Client: The target is a DinB family protein, with this sequence: MSTCNRIADQFAKLFEGDSWIDVNIISTLSTVSAQQAAKKFLGISNSLWEIVNHMIGWREAILKKVMGENISSPDNNFFETITDTSDKAWQETLKRIMASQHMWMKMLEAMNDDQLDEILQPDNQTKYHLIEGILQHDAYHLGQIVLLKKLHE

The starting minibinder is: MKKSLKEKFKKMTKKEAILYVLLNGDKIIEEMKEALKEYGFEDVENIDLKGYGPHLMAKVIDKYFEEKEKQ

Co-folded model of the target and the binder:
């Protein structure tokens, strides 16, 4: 079993499978309404929806970087302001994170283990470090999403 | 003062405990490690709590308040 295939398995499990942490991204988000996603709680900087946008932004940016593009993060760190809070807009957000997952899985399944040690400029980081960083970033923010969901209960 | 999160949770509702962890997570790393160890998580010193902390703490909060309700 290649290292890239083992990483792809971790991405799939955390996104839609039986993850080590007993929650996954898609099953968690599928129980969230647009209203719940948009809600801001006093003293908490970001809504659930803003956290999801932040996750999508980093997933898309790092995917492009691993594929050879030079990408820098925006000033708002992908915490995009939510102006349309409709059910349709929420469904479009969910489609976007699902599309990001499809592209990540295709890239990981096509990658050879030799490529994991390739150092990317200007950050001087390996592809492995960036890919593992996205997995950790997903898990961290999924934990925040789980906590935010409990505030609605 | 080195009070455990469990001691702090005694004076909180479940919603307050959730809010406390959300607002203070980055500042209470050592307290989270202690709570995780108390609730049976292994190798806590090697866990990147920025990666897993919030979710693992959700489990701790659930268990703590379930126990509190049974008392």
């Amino acid at each position: 079993m290649s290292t890239c295939n083992r990483i792809a398995d971790q991405f799939a499990k955390l996104f839609e499978g039986d993850s080590w942490i007993d929650v996954n991204i898609i099953s968690t988000l599928s129980t969230v309404s647009a209203q719940q996603a948009a809600k801001k709680f006093l003293g908490i900087s970001n809504s659930l929806w803003e956290i999801v946008n932040h996750m999508i932004g980093w997933r898309e940016a790092i995917l492009k970087k691993v594929m050879g593009e030079n990408i820098s993060s925006p000033d708002n760190n992908f915490f995009e302001t939510i102006t349309d809070t409709s059910d349709k807009a929420w469904q479009e957000t969910l489609k976007r994170i699902m599309a990001s997952q499809h592209m990540w899985m295709k890239m990981l399944e096509a990658m050879n283990d030799d490529q994991l040690d390739e150092i990317l400029q200007p950050d001087n980081q390996t592809k492995y470090h960036l890919i593992e960083g996205i997995l950790q970033h997903d898990a961290y923010h999924l934990g925040q999403i789980v906590l935010l969901k409990k505030l609605h209960e | 003062m080195k009070k455990s999160l469990k001691e702090k949770f005694k004076k909180m509702t479940k919603k307050e405990a959730i809010l406390y962890v959300l607002l203070n997570g980055d500042k209470i790393i050592e307290e989270m490690k202690e709570a995780l160890k108390e609730y049976g998580f292994e190798d806590v010193e090697n866990i990147d709590l920025k990666g897993y902390g919030p979710h693992l703490m959700a489990k701790v909060i659930d268990k703590y308040f379930e126990e509190k309700e049974k008392q």

Consultant: Every structure and binding outcome here comes from computation rather than experiment.

Client: Can you tell me whether Leu22Ser in the binder damages the interface?

Consultant: Yes, predicted binding suffers. Leu22, on binder helix 2, rests against the target's Ile44, Gln144, Leu147 and Leu148. The variant has no reliable bound structure, but serine is probably too small and polar to cover this largely greasy patch.

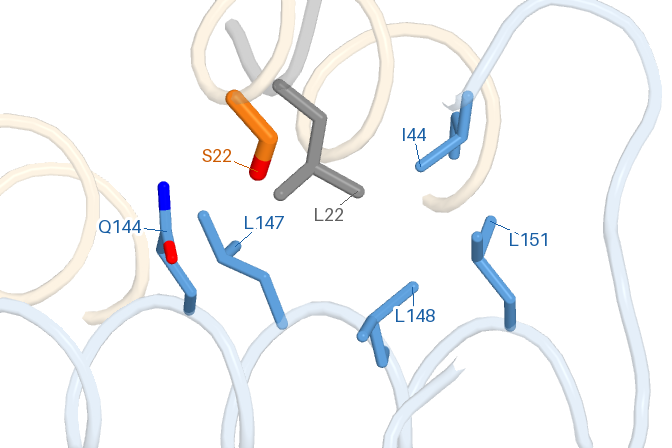
Leu22Ser overlaid on the earlier pose, with the old side chain gray, the new one orange, and target Ile44, Gln144, Leu147, Leu148 and Leu151 blue. Dashes in these pictures mark polar contacts in a single prediction; the text follows the consensus of the predictions, so the two can differ.

Client: What is the expected affinity change for the Pro54Leu variant?

Consultant: None to speak of, so proline stays. On binder helix 4, it touches target Tyr140, Gly143 and Gln144. Leucine may be a passable nonpolar substitute, though where it would sit is uncertain.

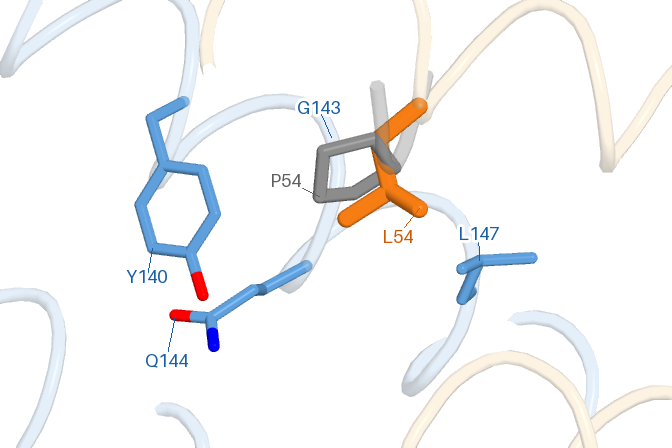
Pro54Leu beside target Tyr140, Gly143, Gln144 and Leu147.

Client: After Leu49Ile, does the binder attach better than before?

Consultant: No, it is predicted to attach less well. Leu49, on binder helix 4, has no consistent target contact, and the variant cannot be placed with confidence, so contacts don't explain this. Isoleucine's branching near the backbone might suit the helix less.

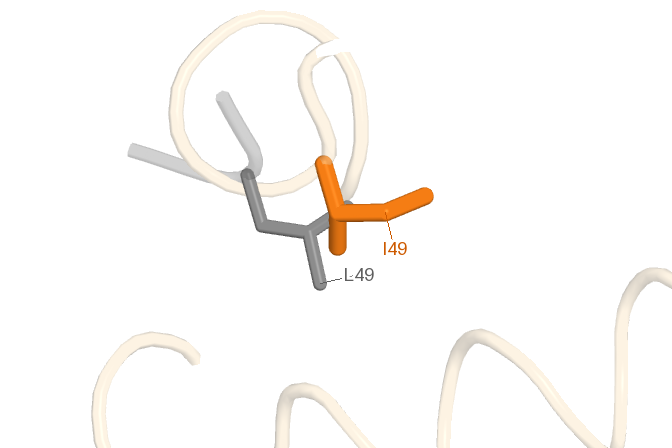
Leu49Ile, with no target residue close enough to draw.

Client: Is Lys15Ser a gain-of-affinity substitution?

Consultant: No, it reduces predicted affinity. Lys15, on binder helix 2, leans on target Leu151. How the variant docks is unclear, but serine lacks the long hydrocarbon stem that plausibly makes this contact useful.

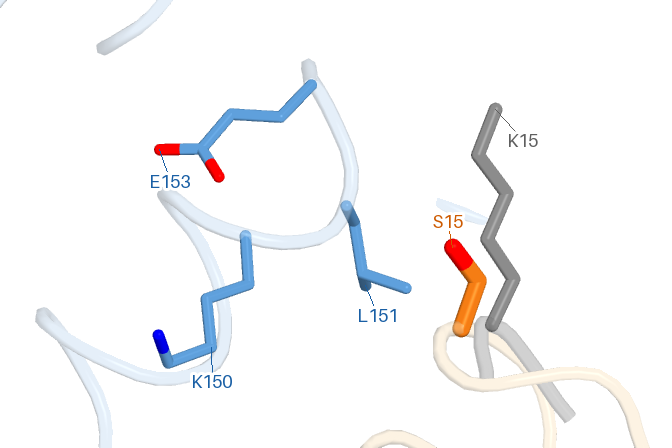
Lys15Ser overlaid on the earlier pose, near target Lys150, Leu151 and Glu153.

Client: Tell me whether His55Leu affects binding.

Consultant: It seems to: modelled binding improves greatly, and this becomes the running best. His55, on binder helix 4, touches target Ile21 and Val23 and hydrogen-bonds to the Ile21 backbone. Leucine gives up that bond, keeps both neighbors and also reaches target Leu142, Gly143 and Val146. This mostly nonpolar pocket appears to reward hydrophobic filling more than a hydrogen bond.

Elsewhere, binder Val21 now meets target Leu147, binder Tyr52 meets target Trp20, and binder Leu56 meets target Ile21, while binder Lys59 loses its salt bridge to target Asp22.

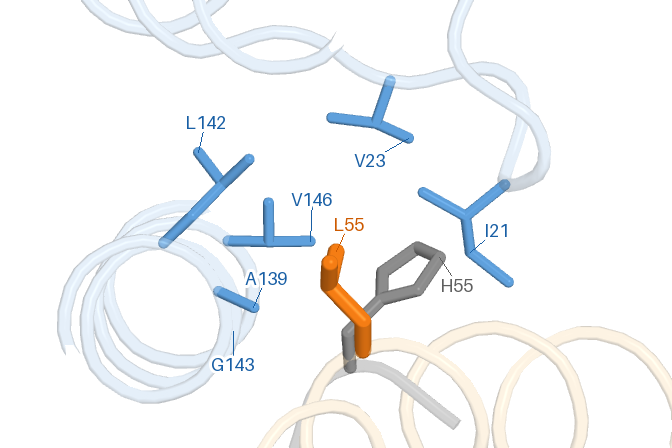
His55Leu among target Ile21, Val23, Ala139, Leu142, Gly143 and Val146.

Client: Would Ile18Arg tighten or loosen the grip on the target?

Consultant: Loosen it sharply, the predictions say. Ile18, on binder helix 2, nestles against target Leu147, Lys150 and Leu151. No dependable arrangement emerges with arginine, which would presumably bring a bulky positive group against leucines and a like-charged lysine.

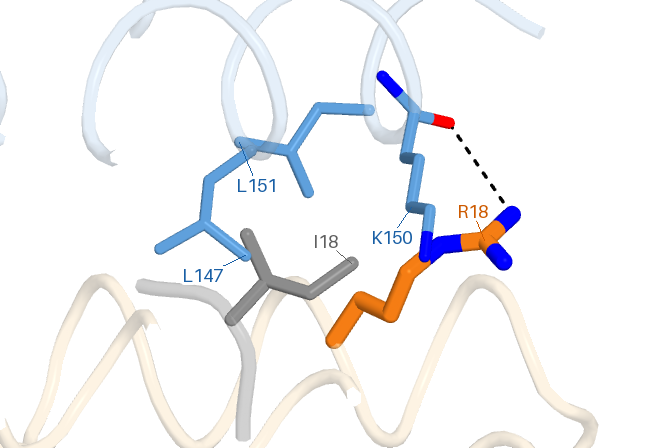
Ile18Arg beside target Leu147, Lys150 and Leu151.

Client: Does Leu22Glu damage the interface?

Consultant: Yes, computed binding suffers badly. Binder Leu22 covers the target patch around Ile44, Leu147 and Leu148, and the glutamate variant's placement is unresolved. Since serine also does worse, this site seems to need hydrophobic bulk, and burying a charge would add a further cost.

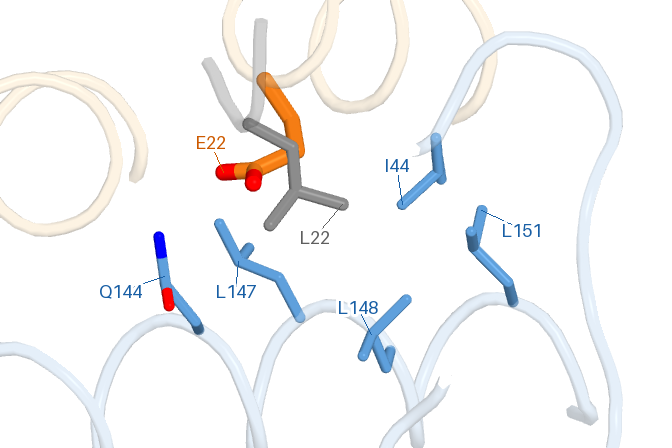
Leu22Glu facing target Ile44, Gln144, Leu147, Leu148 and Leu151.

Client: What affinity change is expected for Ala58Glu?

Consultant: A large predicted decrease. Ala58, on binder helix 4, sits against target Leu147. The variant yields no trustworthy complex, but a longer, charged side chain probably fits poorly where a methyl group meets a leucine.

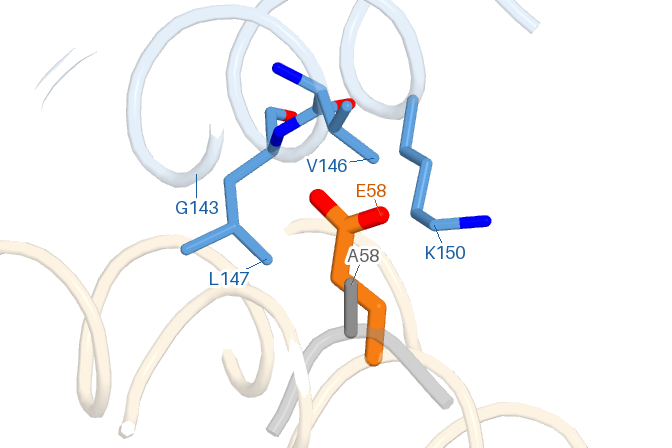
Ala58Glu overlaid on the earlier pose, near target Gly143, Val146, Leu147 and Lys150.

Client: Does the binder attach better after Asp48Lys?

Consultant: No, it is modelled to attach about as before, so aspartate stays. Asp48, in a binder loop, touches and hydrogen-bonds to target Gln136. Lysine still touches it, but trades the hydrogen bond for a salt bridge with target Glu132, perhaps an even exchange.

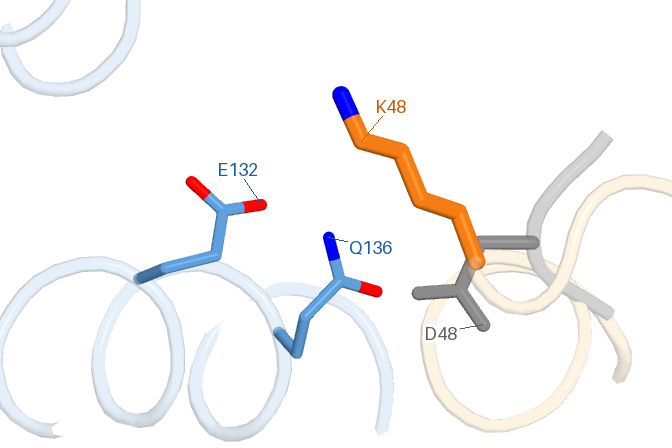
Asp48Lys beside target Glu132 and Gln136.

Client: Does Lys59Ser bring a gain in affinity?

Consultant: No, predicted affinity falls. Lys59, on binder helix 4, lies against target Ile21 and hydrogen-bonds to its backbone. Serine makes no lasting target contact, likely because it is too short. Binder Ala58 picks up a contact with target Lys150, which apparently does not compensate.

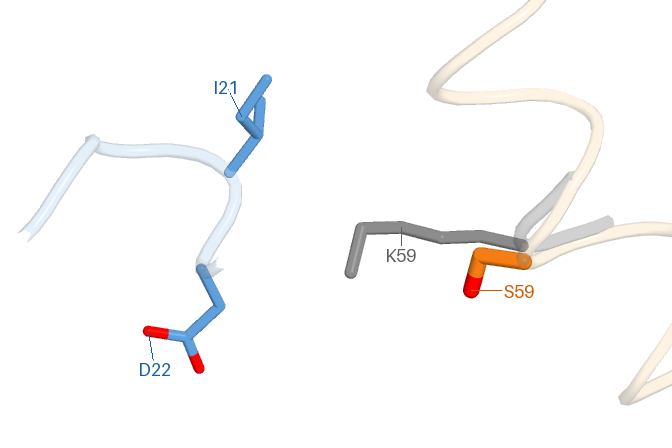
Lys59Ser near target Ile21 and Asp22.

Client: Tell me whether Leu55Arg changes how the binder binds.

Consultant: It seems to: computed binding weakens greatly. Binder Leu55 fills the pocket lined by target Ile21, Val23, Leu142, Gly143 and Val146. The arginine variant has no convincing docked position. Together with the histidine comparison, this suggests a preference for a moderately sized nonpolar occupant.

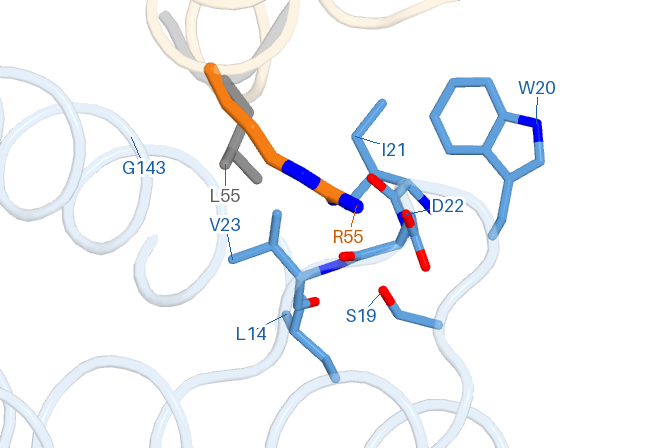
Leu55Arg overlaid on the earlier pose, among target Leu14, Trp20, Ile21, Val23 and Gly143.

Client: Would Ala58Phe tighten or loosen the grip?

Consultant: It is predicted to loosen it a great deal. Binder Ala58 lies against target Leu147, and the phenylalanine variant's geometry is uncertain. Both a charged and a hydrophobic larger residue fare much worse, so limited room is the likeliest shared cause.

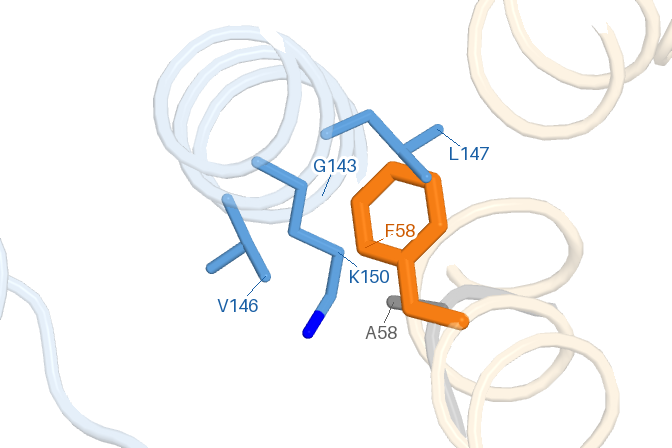
Ala58Phe overlaid on the earlier pose, near target Gly143, Val146, Leu147 and Lys150.

Client: Can you say whether Asp62Thr harms the interface?

Consultant: Yes, modelled binding suffers severely. Asp62, on binder helix 4, forms a salt bridge with target Lys150. The variant cannot be positioned reliably, but neutral threonine cannot supply that charge pairing, which suggests the bridge matters.

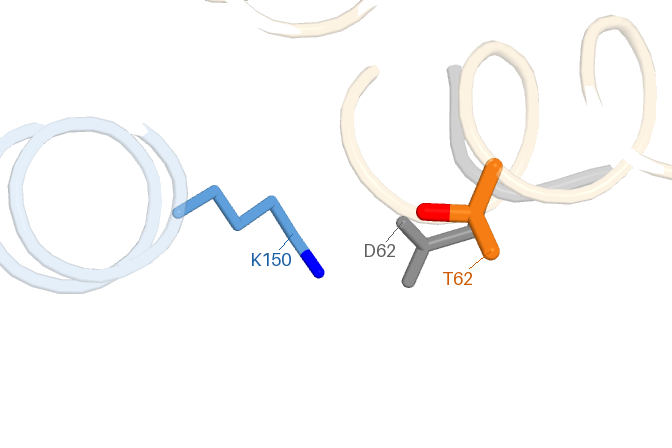
Asp62Thr overlaid on the earlier pose, beside target Lys150.

Client: What is the expected affinity change for Leu23Glu?

Consultant: A predicted increase, so it joins His55Leu in the running best. Leu23, on binder helix 2, rests on target Ile44, whereas glutamate only grazes target Gly43. The contacts don't explain the gain. Possibly a charged residue is more comfortable at this water-facing edge.

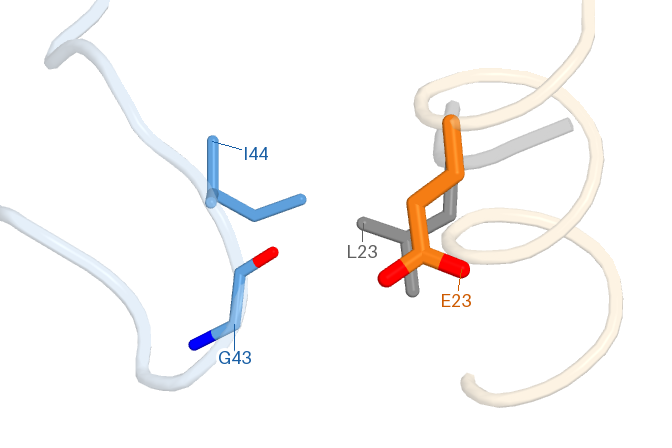
Leu23Glu near target Gly43 and Ile44.

Client: After Asp48Ser, does the binder attach better than the running best?

Consultant: No, it is expected to attach less well. Binder Asp48 hydrogen-bonds to target Gln136, which serine merely brushes. That lost bond is not a sufficient explanation, since lysine also gives it up.

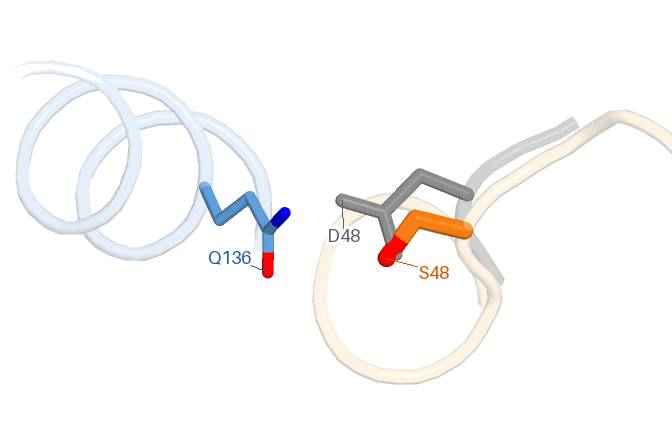
Asp48Ser beside target Gln136.

Client: Is Asp48Tyr a gain-of-affinity substitution?

Consultant: No, predicted affinity is about unchanged, and aspartate stays. Tyrosine loses the hold on target Gln136 and finds no regular partner. Binder Lys15 gains a hydrogen bond to the backbone of target Leu151, while binder Val21 loses contact with target Leu147. The Gln136 contact thus looks dispensable, leaving serine's penalty unexplained.

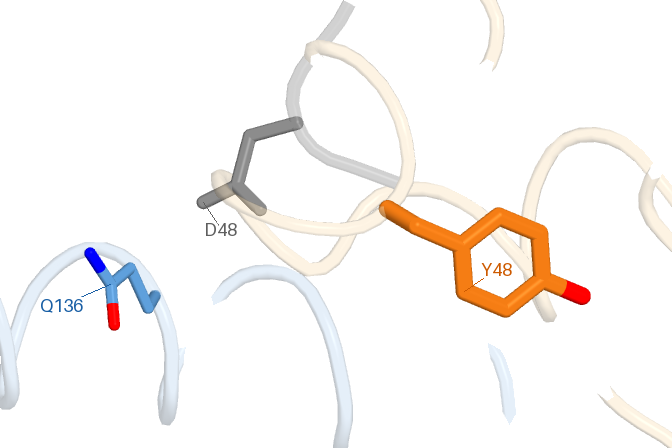
Asp48Tyr near target Gln136.

Client: Which design is best overall?

Consultant: His55Leu+Leu23Glu, which has a confidently modelled interface and is predicted to bind far better than the start. Its sequence is: MKKSLKEKFKKMTKKEAILYVLENGDKIIEEMKEALKEYGFEDVENIDLKGYGPLLMAKVIDKYFEEKEKQ

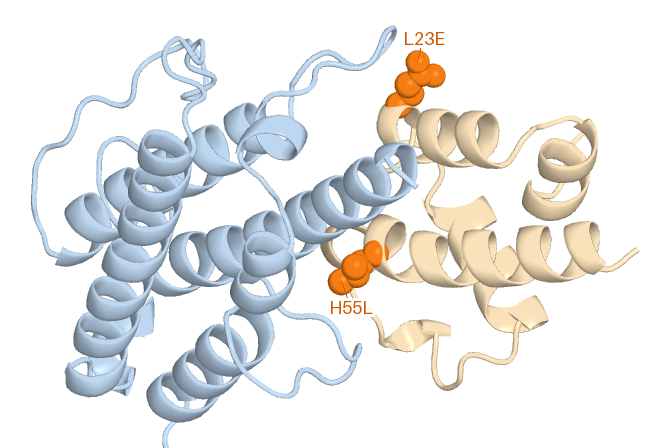
The whole final complex, with the target pale blue, the binder pale orange, and the His55Leu+Leu23Glu side chains as orange spheres.

Client: What does this target want from a binder?

Consultant: The predictions favor nonpolar side chains on two target surfaces. Binder Leu55 fills the pocket around target Ile21, Val23, Leu142 and Val146, while binder Ile18 and Leu22 cover the patch formed by target Ile44, Leu147, Leu148 and Leu151. Binder position 58 does best with a small alanine.

Around that core, they favor binder Asp62 paired with target Lys150, and long lysines at binder positions 15 and 59, reaching target Leu151 and Ile21 respectively. On the binder's periphery, glutamate beats leucine at 23, leucine beats isoleucine at 49, and position 48 accepts aspartate, lysine or tyrosine.

The binder changes they disfavor are arginine at 18 or 55, polar or charged residues at 22, bulk at 58, loss of the acid at 62, and serine at 15, 48 or 59.